User: The target is a glycosyltransferase from Lactobacillales: DKTYKMDLHKKIKKVAYIGPDESYKGFFEFLKLKEIFDESEFFEFHTYGYQPKRVISGVSQHGKYNLNNIEDVYENIDILIVPSLWKETYGLVTIEALSYHKYVFVSENVGSKDLFNDYFIFKDVVELKRKMN

The starting minibinder is: MRRIFLLIFRALRYGLRRFSNSSIFRRFKRRLAEIVRRFRRGSDKPDEALSDLAKLVSSVPEEIKDENEEARDILRRILRIAARLFRRGRRQ

Predicted structure:
């Protein structure tokens, strides 16, 4: 069934989370999104911004970054997810990703959501999965 | 343009608000507010405001930057954001 497999591999999008591995930033919501998309041939899941403690299946964990390699972070992603669960008045990663011309989806709790069309604002990961299709 | 620049100033002011009550950071915040005020009044063009912001960030002593590495990183990130968004805005 090689023909169908080749058609499905036309373009893979790298979906990323940038932040600490903590609940209030929505780290676990990002992992939940990955599980909803599990076995997808169209999305790869990547994380940045914390020291990996264990392997997480289906997620490429890249560790911490700094000013010297932050451009590589944004050059290597296509879509940034900012899934914060608590109110967050402003997030630098949101504005940075936009400055690198990346797609950004933000939760309702992100203070910079004023920059976004409603299509890019989500309530939960189920709604986000629907918007990403 | 002006809206993009004001958003950058809001992000900068917010990102630094929790780092210090030191006289150096209070003076930094005061000088930043002056740059924003001149820009809002129309006294300065975006290029002039960006140049003033870069000069302000460059005036932070290396000793203070080492002591407050997180604050330094925030400042540099915001300058990069501003430069990139400013170029993007000029294309439109």
């Amino acid at each position: 069934d090689k023909t169908y497999k080749m058609d499905l591999h036309k373009k893979i999008k790298k979906v990323a989370y940038i932040g600490p591995d903590e609940s209030y930033k929505g780290f676990f919501e990002f992992l939940k999104l990955k599980e909803i998309f599990d076995e997808s041939e169209f999305f790869e899941f990547h994380t940045y911004g914390y020291q990996p403690k264990r392997v997480i299946s289906g997620v490429s964990q890249h560790g911490k970054y700094n000013l010297n390699n932050i451009e590589d972070v944004y050059e290597n992603i296509d879509i940034l997810i900012v899934p914060s669960l608590w109110k967050e008045t402003y997030g630098l990663v949101t504005i940075e990703a936009l400055s690198y011309h990346k797609y950004v989806f933000v939760s309702e709790n992100v203070g910079s959501k004023d920059l976004f069309n409603d299509y890019f604002i989500f309530k939960d990961v189920v709604e986000l999965k629907r918007k990403m299709n | 343009m002006r809206r993009i620049f004001l958003l950058i100033f809001r992000a900068l002011r917010y990102g630094l608000r929790r780092f210090s009550n030191s006289s150096i950071f209070r003076r930094f915040k005061r000088r930043l507010a002056e740059i924003v005020r001149r820009f809002r009044r129309g006294s300065d063009k975006p290029d002039e405001a960006l140049s003033d912001l870069a000069k302000l960030v460059s005036s932070v002593p290396e000793e203070i930057k080492d002591e407050n590495e997180e604050a330094r990183d925030i400042l540099r990130r915001i300058l990069r954001i501003a430069a990139r968004l400013f170029r993007r805005g000029r294309r439109q």

What is the site like?

Model: It combines hydrophobic target residues, including Leu67, Leu92, Ile95 and Leu115, with the acidic Glu96 and Asp114. All structures and binding changes here are computed, not measured.

User: What do the binder mutations Phe5Ile and Gly15Ala do?

Model: Both sit in helix 1, with no contacts to report, because the starting design cannot be placed reliably on the target. Predicted affinity increases greatly, making this the best design so far. Neither new residue touches the target consistently, so their contacts don't explain it. Alanine may steady the helix relative to glycine, but either mutation could be responsible.

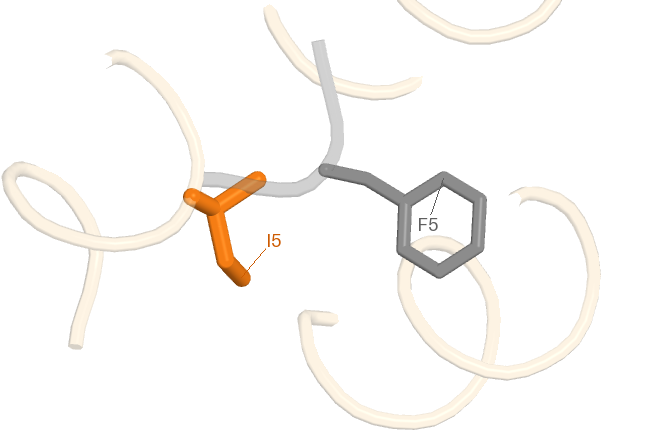
Phe5Ile, with no target residue near enough to draw; close-ups show old side chains in gray, new ones in orange and target residues in blue. Each close-up shows one of several predicted models, with close polar atoms joined by dashes; some don't hold up in repeat predictions, and the text doesn't count them.

User: Building on that, what about Arg76Ala and Arg77Trp?

Model: Both helix 4 arginines lie against target Leu67, and Arg77 also meets Leu92 and forms a salt bridge with Glu96. The variant is predicted to bind far worse and is dropped. It has no dependable placement, possibly because the charge pair is gone.

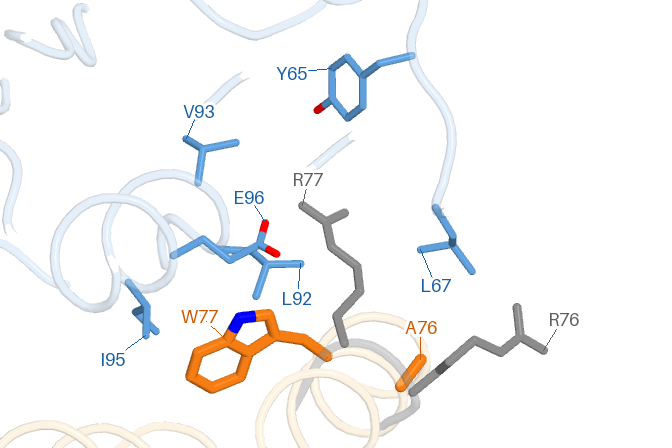
Arg76Ala and Arg77Trp near target Leu67, Leu92 and Glu96.

User: And Ile4Val with Glu62Asp?

Model: Ile4 in helix 1 touches target Leu98, while Glu62 in helix 3 has no lasting contact. Predicted affinity is essentially unchanged, and neither mutation is kept. Valine still reaches Leu98, as suits a conservative swap, and a new hydrogen bond from binder Arg88 to the backbone of target Ser99 brings no evident gain.

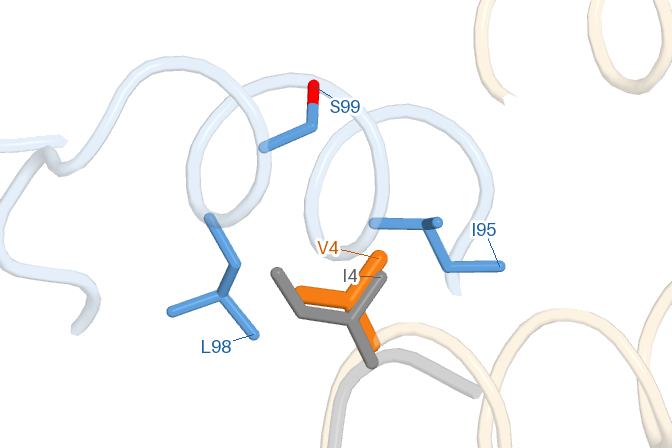
Ile4Val beside target Ile95, Leu98 and Ser99.

User: How do Ile8Lys and Arg18Asp fare?

Model: Ile8 in helix 1 grazes target Ile95, and Arg18, in the following loop, has no regular partner. The predicted effect is strongly positive, and this becomes the best design so far. Asp18 rests on target Tyr90 and hydrogen-bonds to its backbone, while Lys8 makes no stable contact. The binder shifts: its Ala11 and Tyr14 gain target Ile95, Tyr14 also gains Ser112, and its Arg3, Ile4 and Leu6 lose contacts with target Leu98 or Leu115. The new seating may explain the gain, though neither mutation is tested alone.

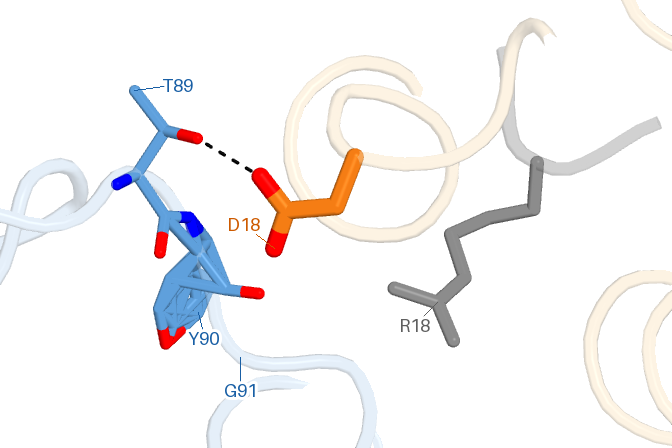
Arg18Asp near target Thr89, Tyr90 and Gly91, with the old binder laid onto the new pose.

User: From there, what do Asp73Phe and Ile81Gln do?

Model: In helix 4, Asp73 contacts target Leu67 and Ile81 contacts target Glu96. This variant is expected to be a much weaker binder. Its position becomes uncertain, so contacts cannot show why, though polar glutamine may disturb hydrophobic packing.

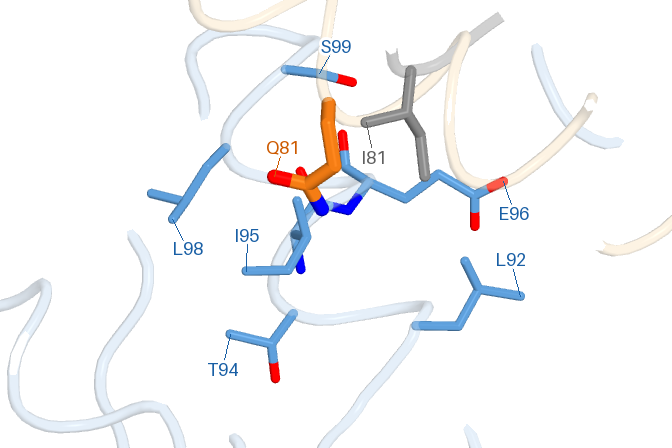
Ile81Gln near target Ile95, Glu96 and Ser99, with the variant laid onto the earlier pose.

User: What about Leu6Glu and Lys8Thr?

Model: Neither helix 1 residue holds a steady contact beforehand. Predicted affinity decreases sharply. Thr8 brushes target Ile95 and binder Ile81 gains it, but binder Tyr14 and Ala15 lose it, and Tyr14 also leaves target Leu115. The mutations may act indirectly, by unseating helix 1.

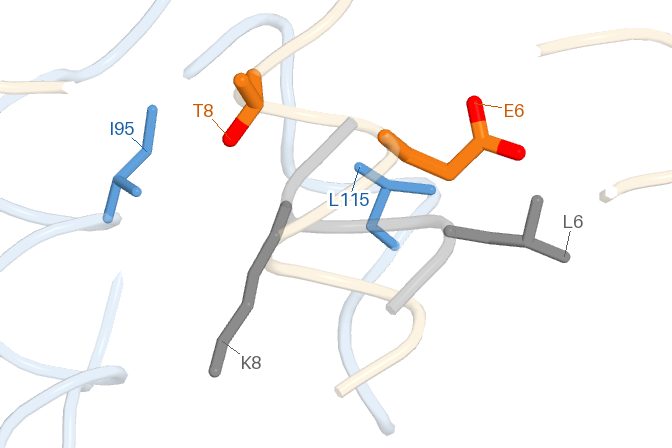
Leu6Glu and Lys8Thr with target Ile95 and Leu115, the old binder laid onto the new pose.

User: And Asp73Thr with Arg84Met?

Model: Asp73 touches target Leu67; Arg84, further along helix 4, lies against target Ser99 and Tyr100 and hydrogen-bonds to the Ser99 backbone. The result is inferior by the score. Thr73 retains Leu67, but Met84 keeps only the Ser99 packing, and binder Arg77 and Arg80 lose Leu67. Arg80 bonds to Tyr100 instead, which apparently doesn't compensate.

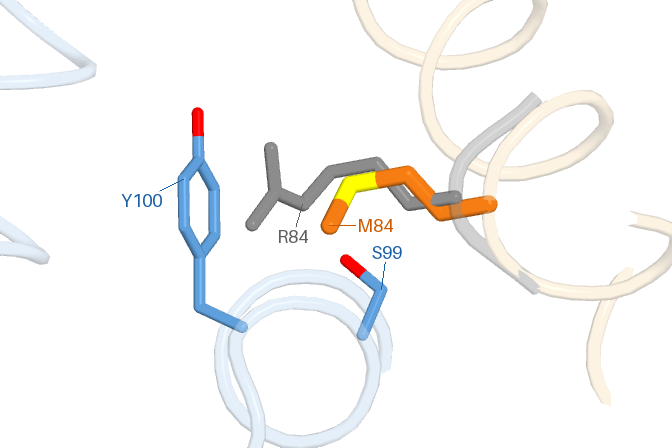
Arg84Met beside target Ser99 and Tyr100.

User: What happens with Ala11Asn and Arg76Met?

Model: Ala11 sits on target Ile95, and Arg76 on target Leu67. The predicted effect is negative. Met76 keeps its contact, but Asn11 only skims Ile95 and Leu115, and binder Arg10 loses its salt bridge to target Asp114. A larger, polar residue probably fits this hydrophobic spot poorly.

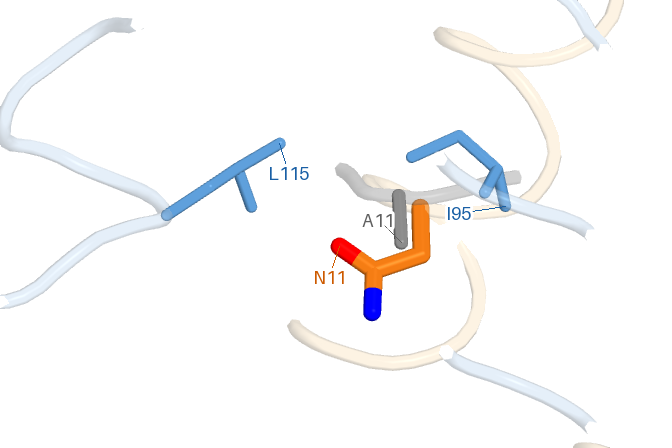
Ala11Asn beside target Ile95 and Leu115.

User: How does the step with Leu7Ile and Asp18Ser go?

Model: Leu7 in helix 1 just reaches target Leu115, while Asp18 holds target Tyr90. This design is predicted to bind worse. Ile7 has no consistent contact, and Ser18 bonds to the backbone of target Gly91 instead. Binder Tyr14 gains target Gly111, but the bridge from Arg10 to target Asp114 disappears, which may contribute.

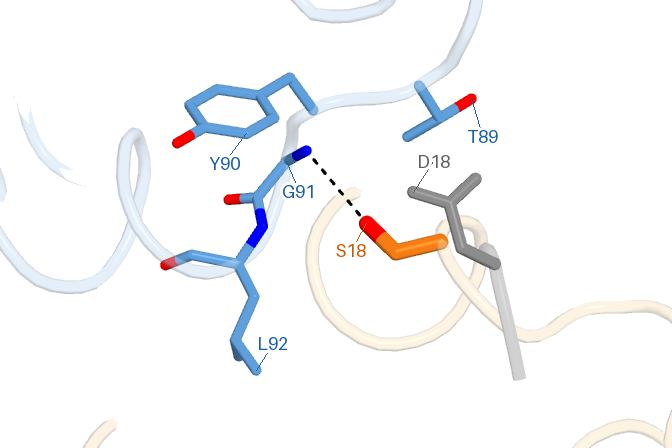
Asp18Ser near target Tyr90, Gly91 and Leu92.

User: What about Arg10Tyr and Arg77Leu?

Model: Arg10 pairs with target Asp114 and touches Leu115; Arg77 pairs with target Glu96 and lies along Leu67, Ile70 and Leu92. Predicted affinity decreases steeply, and no reliable binding arrangement emerges. Both replacements offer hydrophobic surface without positive charge, so the missing salt bridges are a plausible cause.

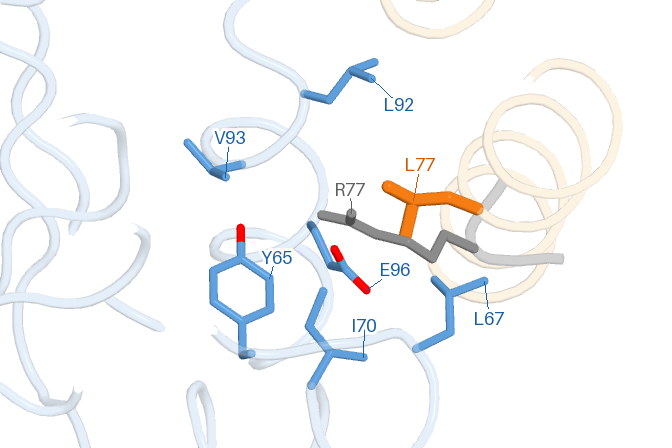
Arg77Leu among target Leu67, Ile70, Leu92 and Glu96.

User: And Tyr14Gly with Ile81Val?

Model: Tyr14 in helix 1 spans target Ile95, Ser112, Asp114 and Leu115, hydrogen-bonding to Asp114, and Ile81 meets target Glu96. A weaker binder is expected. Val81 retains Glu96, but Gly14 merely grazes target Tyr90. Binder Arg10 also loses its salt bridge, and Asp18 its packing on Tyr90. Removing the ring likely leaves this patch poorly covered.

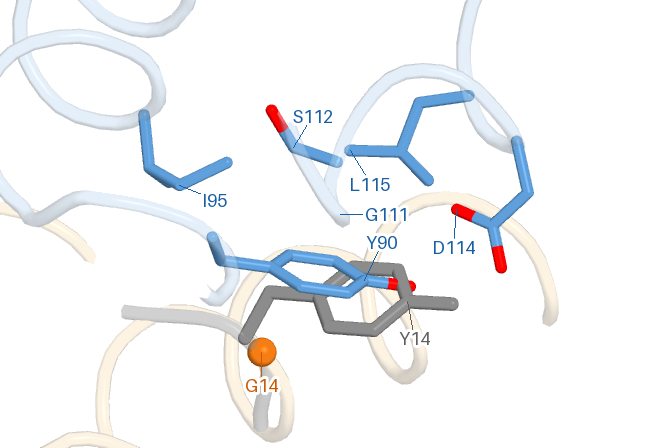
Tyr14Gly with target Tyr90, Ile95, Asp114 and Leu115.

User: What do Arg17Gln and Arg77Phe do?

Model: Arg17 in helix 1 has no persistent partner, whereas Arg77 bridges to target Glu96 beside hydrophobic residues. By the score, the variant is far inferior. It finds no convincing position, and losing Arg77 seems the likelier reason, since phenylalanine cannot form that bridge.

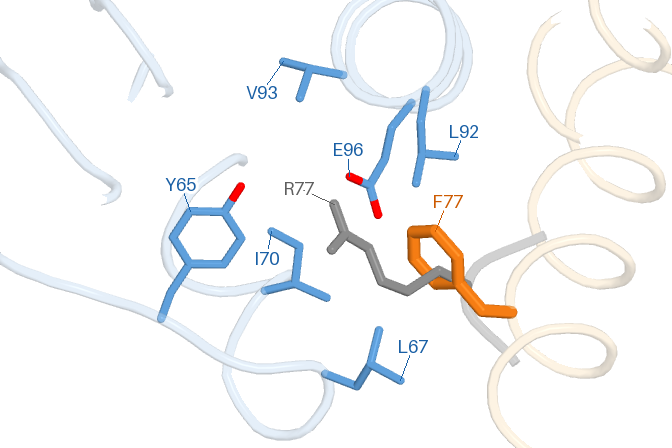
Arg77Phe among target Leu67, Ile70, Leu92 and Glu96.

User: How about Tyr14Lys with Ile81Val?

Model: Tyr14 covers the target patch around Ile95 and Asp114, and Ile81 touches target Glu96. The predicted effect is strongly negative. Lys14 forms a salt bridge with Asp114 and touches target Tyr90 and Leu115, but misses Ile95 and Ser112. Val81 keeps Glu96, and binder Ile78 gains target Leu92. The new charge pair seemingly cannot replace the ring, though valine may share the blame.

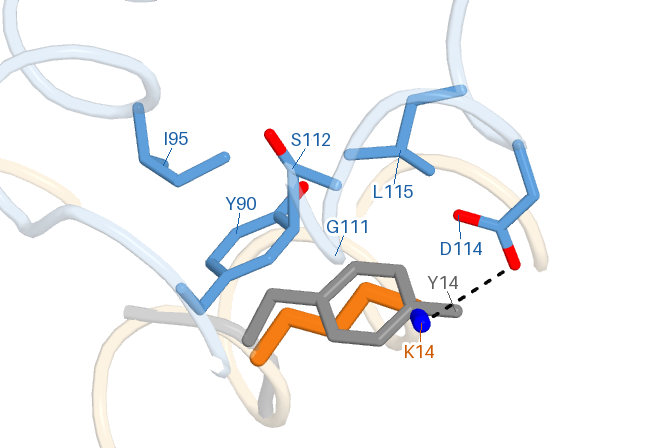
Tyr14Lys with target Tyr90, Ile95, Asp114 and Leu115.

User: And Asp18Ser with Phe19Tyr?

Model: In the binder loop, Asp18 bonds to the backbone of target Tyr90, and Phe19 leans on target Leu92. Predicted affinity decreases. Ser18 touches Tyr90 and Leu92 without that hydrogen bond, and Tyr19 has no steady partner. Either loss could matter.

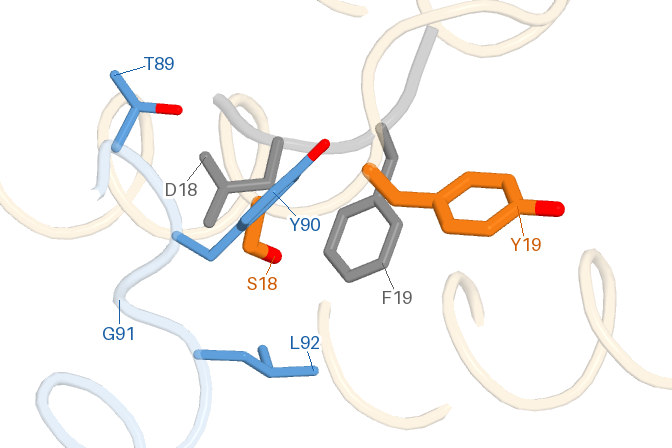
Asp18Ser and Phe19Tyr near target Tyr90, Gly91 and Leu92.

User: What happens when Tyr14Lys comes with Arg76Gln?

Model: Tyr14 lies across target Ile95, Ser112, Asp114 and Leu115, and Arg76 against target Leu67. The variant is predicted to bind worse. Gln76 keeps Leu67, while Lys14 reaches Ile95, Ser112 and Leu115, pairs with Asp114 and bonds to the backbone of target Gly111. These contacts don't explain the decline; perhaps a rigid ring suits the patch better than a flexible chain.

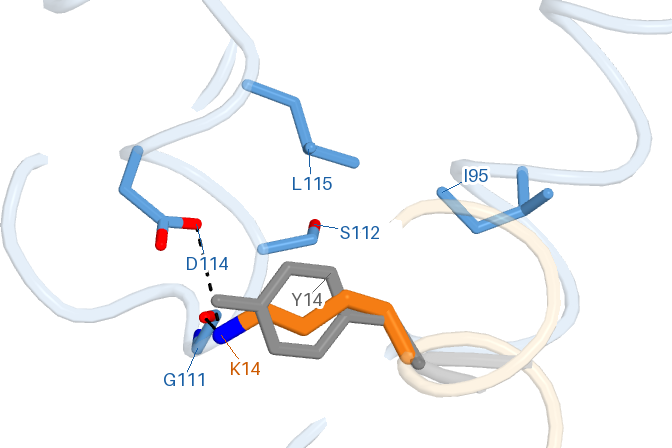
Tyr14Lys with target Ile95, Gly111, Ser112, Asp114 and Leu115.

User: And Arg76Val with Arg77Phe?

Model: Both arginines touch target Leu67, and Arg77 also reaches Ile70, Leu92 and Glu96. This is expected to be a far weaker binder, with no trustworthy placement. Every replacement of Arg77 ends this way, suggesting that its salt bridge matters, although each comes with another mutation.

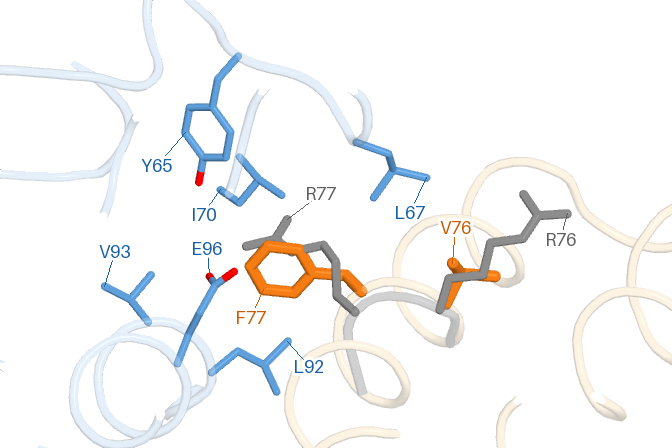
Arg76Val and Arg77Phe near target Leu67, Ile70, Leu92 and Glu96.

User: Which design is best overall, and what does this target want?

Model: The design from step 4, carrying Phe5Ile, Ile8Lys, Gly15Ala and Arg18Asp, is predicted to bind far better than the start, with a confidently modelled interface: MRRIILLKFRALRYALRDFSNSSIFRRFKRRLAEIVRRFRRGSDKPDEALSDLAKLVSSVPEEIKDENEEARDILRRILRIAARLFRRGRRQ

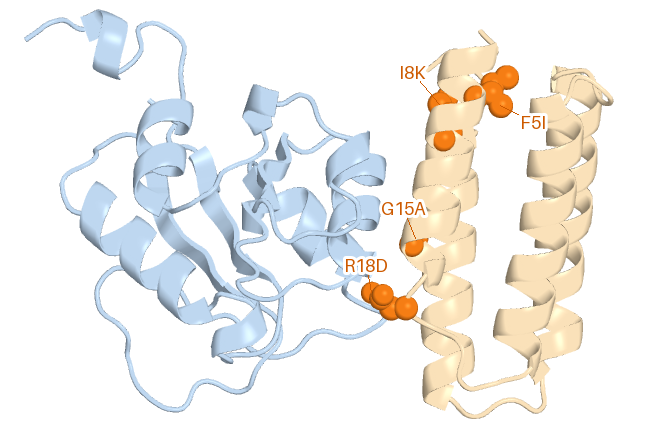
The final complex, with the target pale blue, the binder pale orange and side chains that differ from the start as orange spheres.

In binder helix 1, the predictions favor Arg10 pairing with target Asp114, small alanines at 11 and 15 against target Ile95, and aromatic Tyr14 spanning that patch. In the loop, they favor Asp18 bonding to the backbone of target Tyr90, and hydrophobic Phe19 on target Leu92.

In helix 4, they favor arginines that combine packing with polar bonds: Arg77 to target Glu96, and Arg80 and Arg84 to the backbones of target Leu67 and Ser99, respectively. Binder Asp73, Arg76, Ile81 and Leu85 complete that face.

Because the mutations come in pairs, single-position lessons remain inferences. The predictions argue against trading the salt-bridging arginines for hydrophobic residues, removing the ring at 14, putting a larger polar residue at 11, or using serine at 18.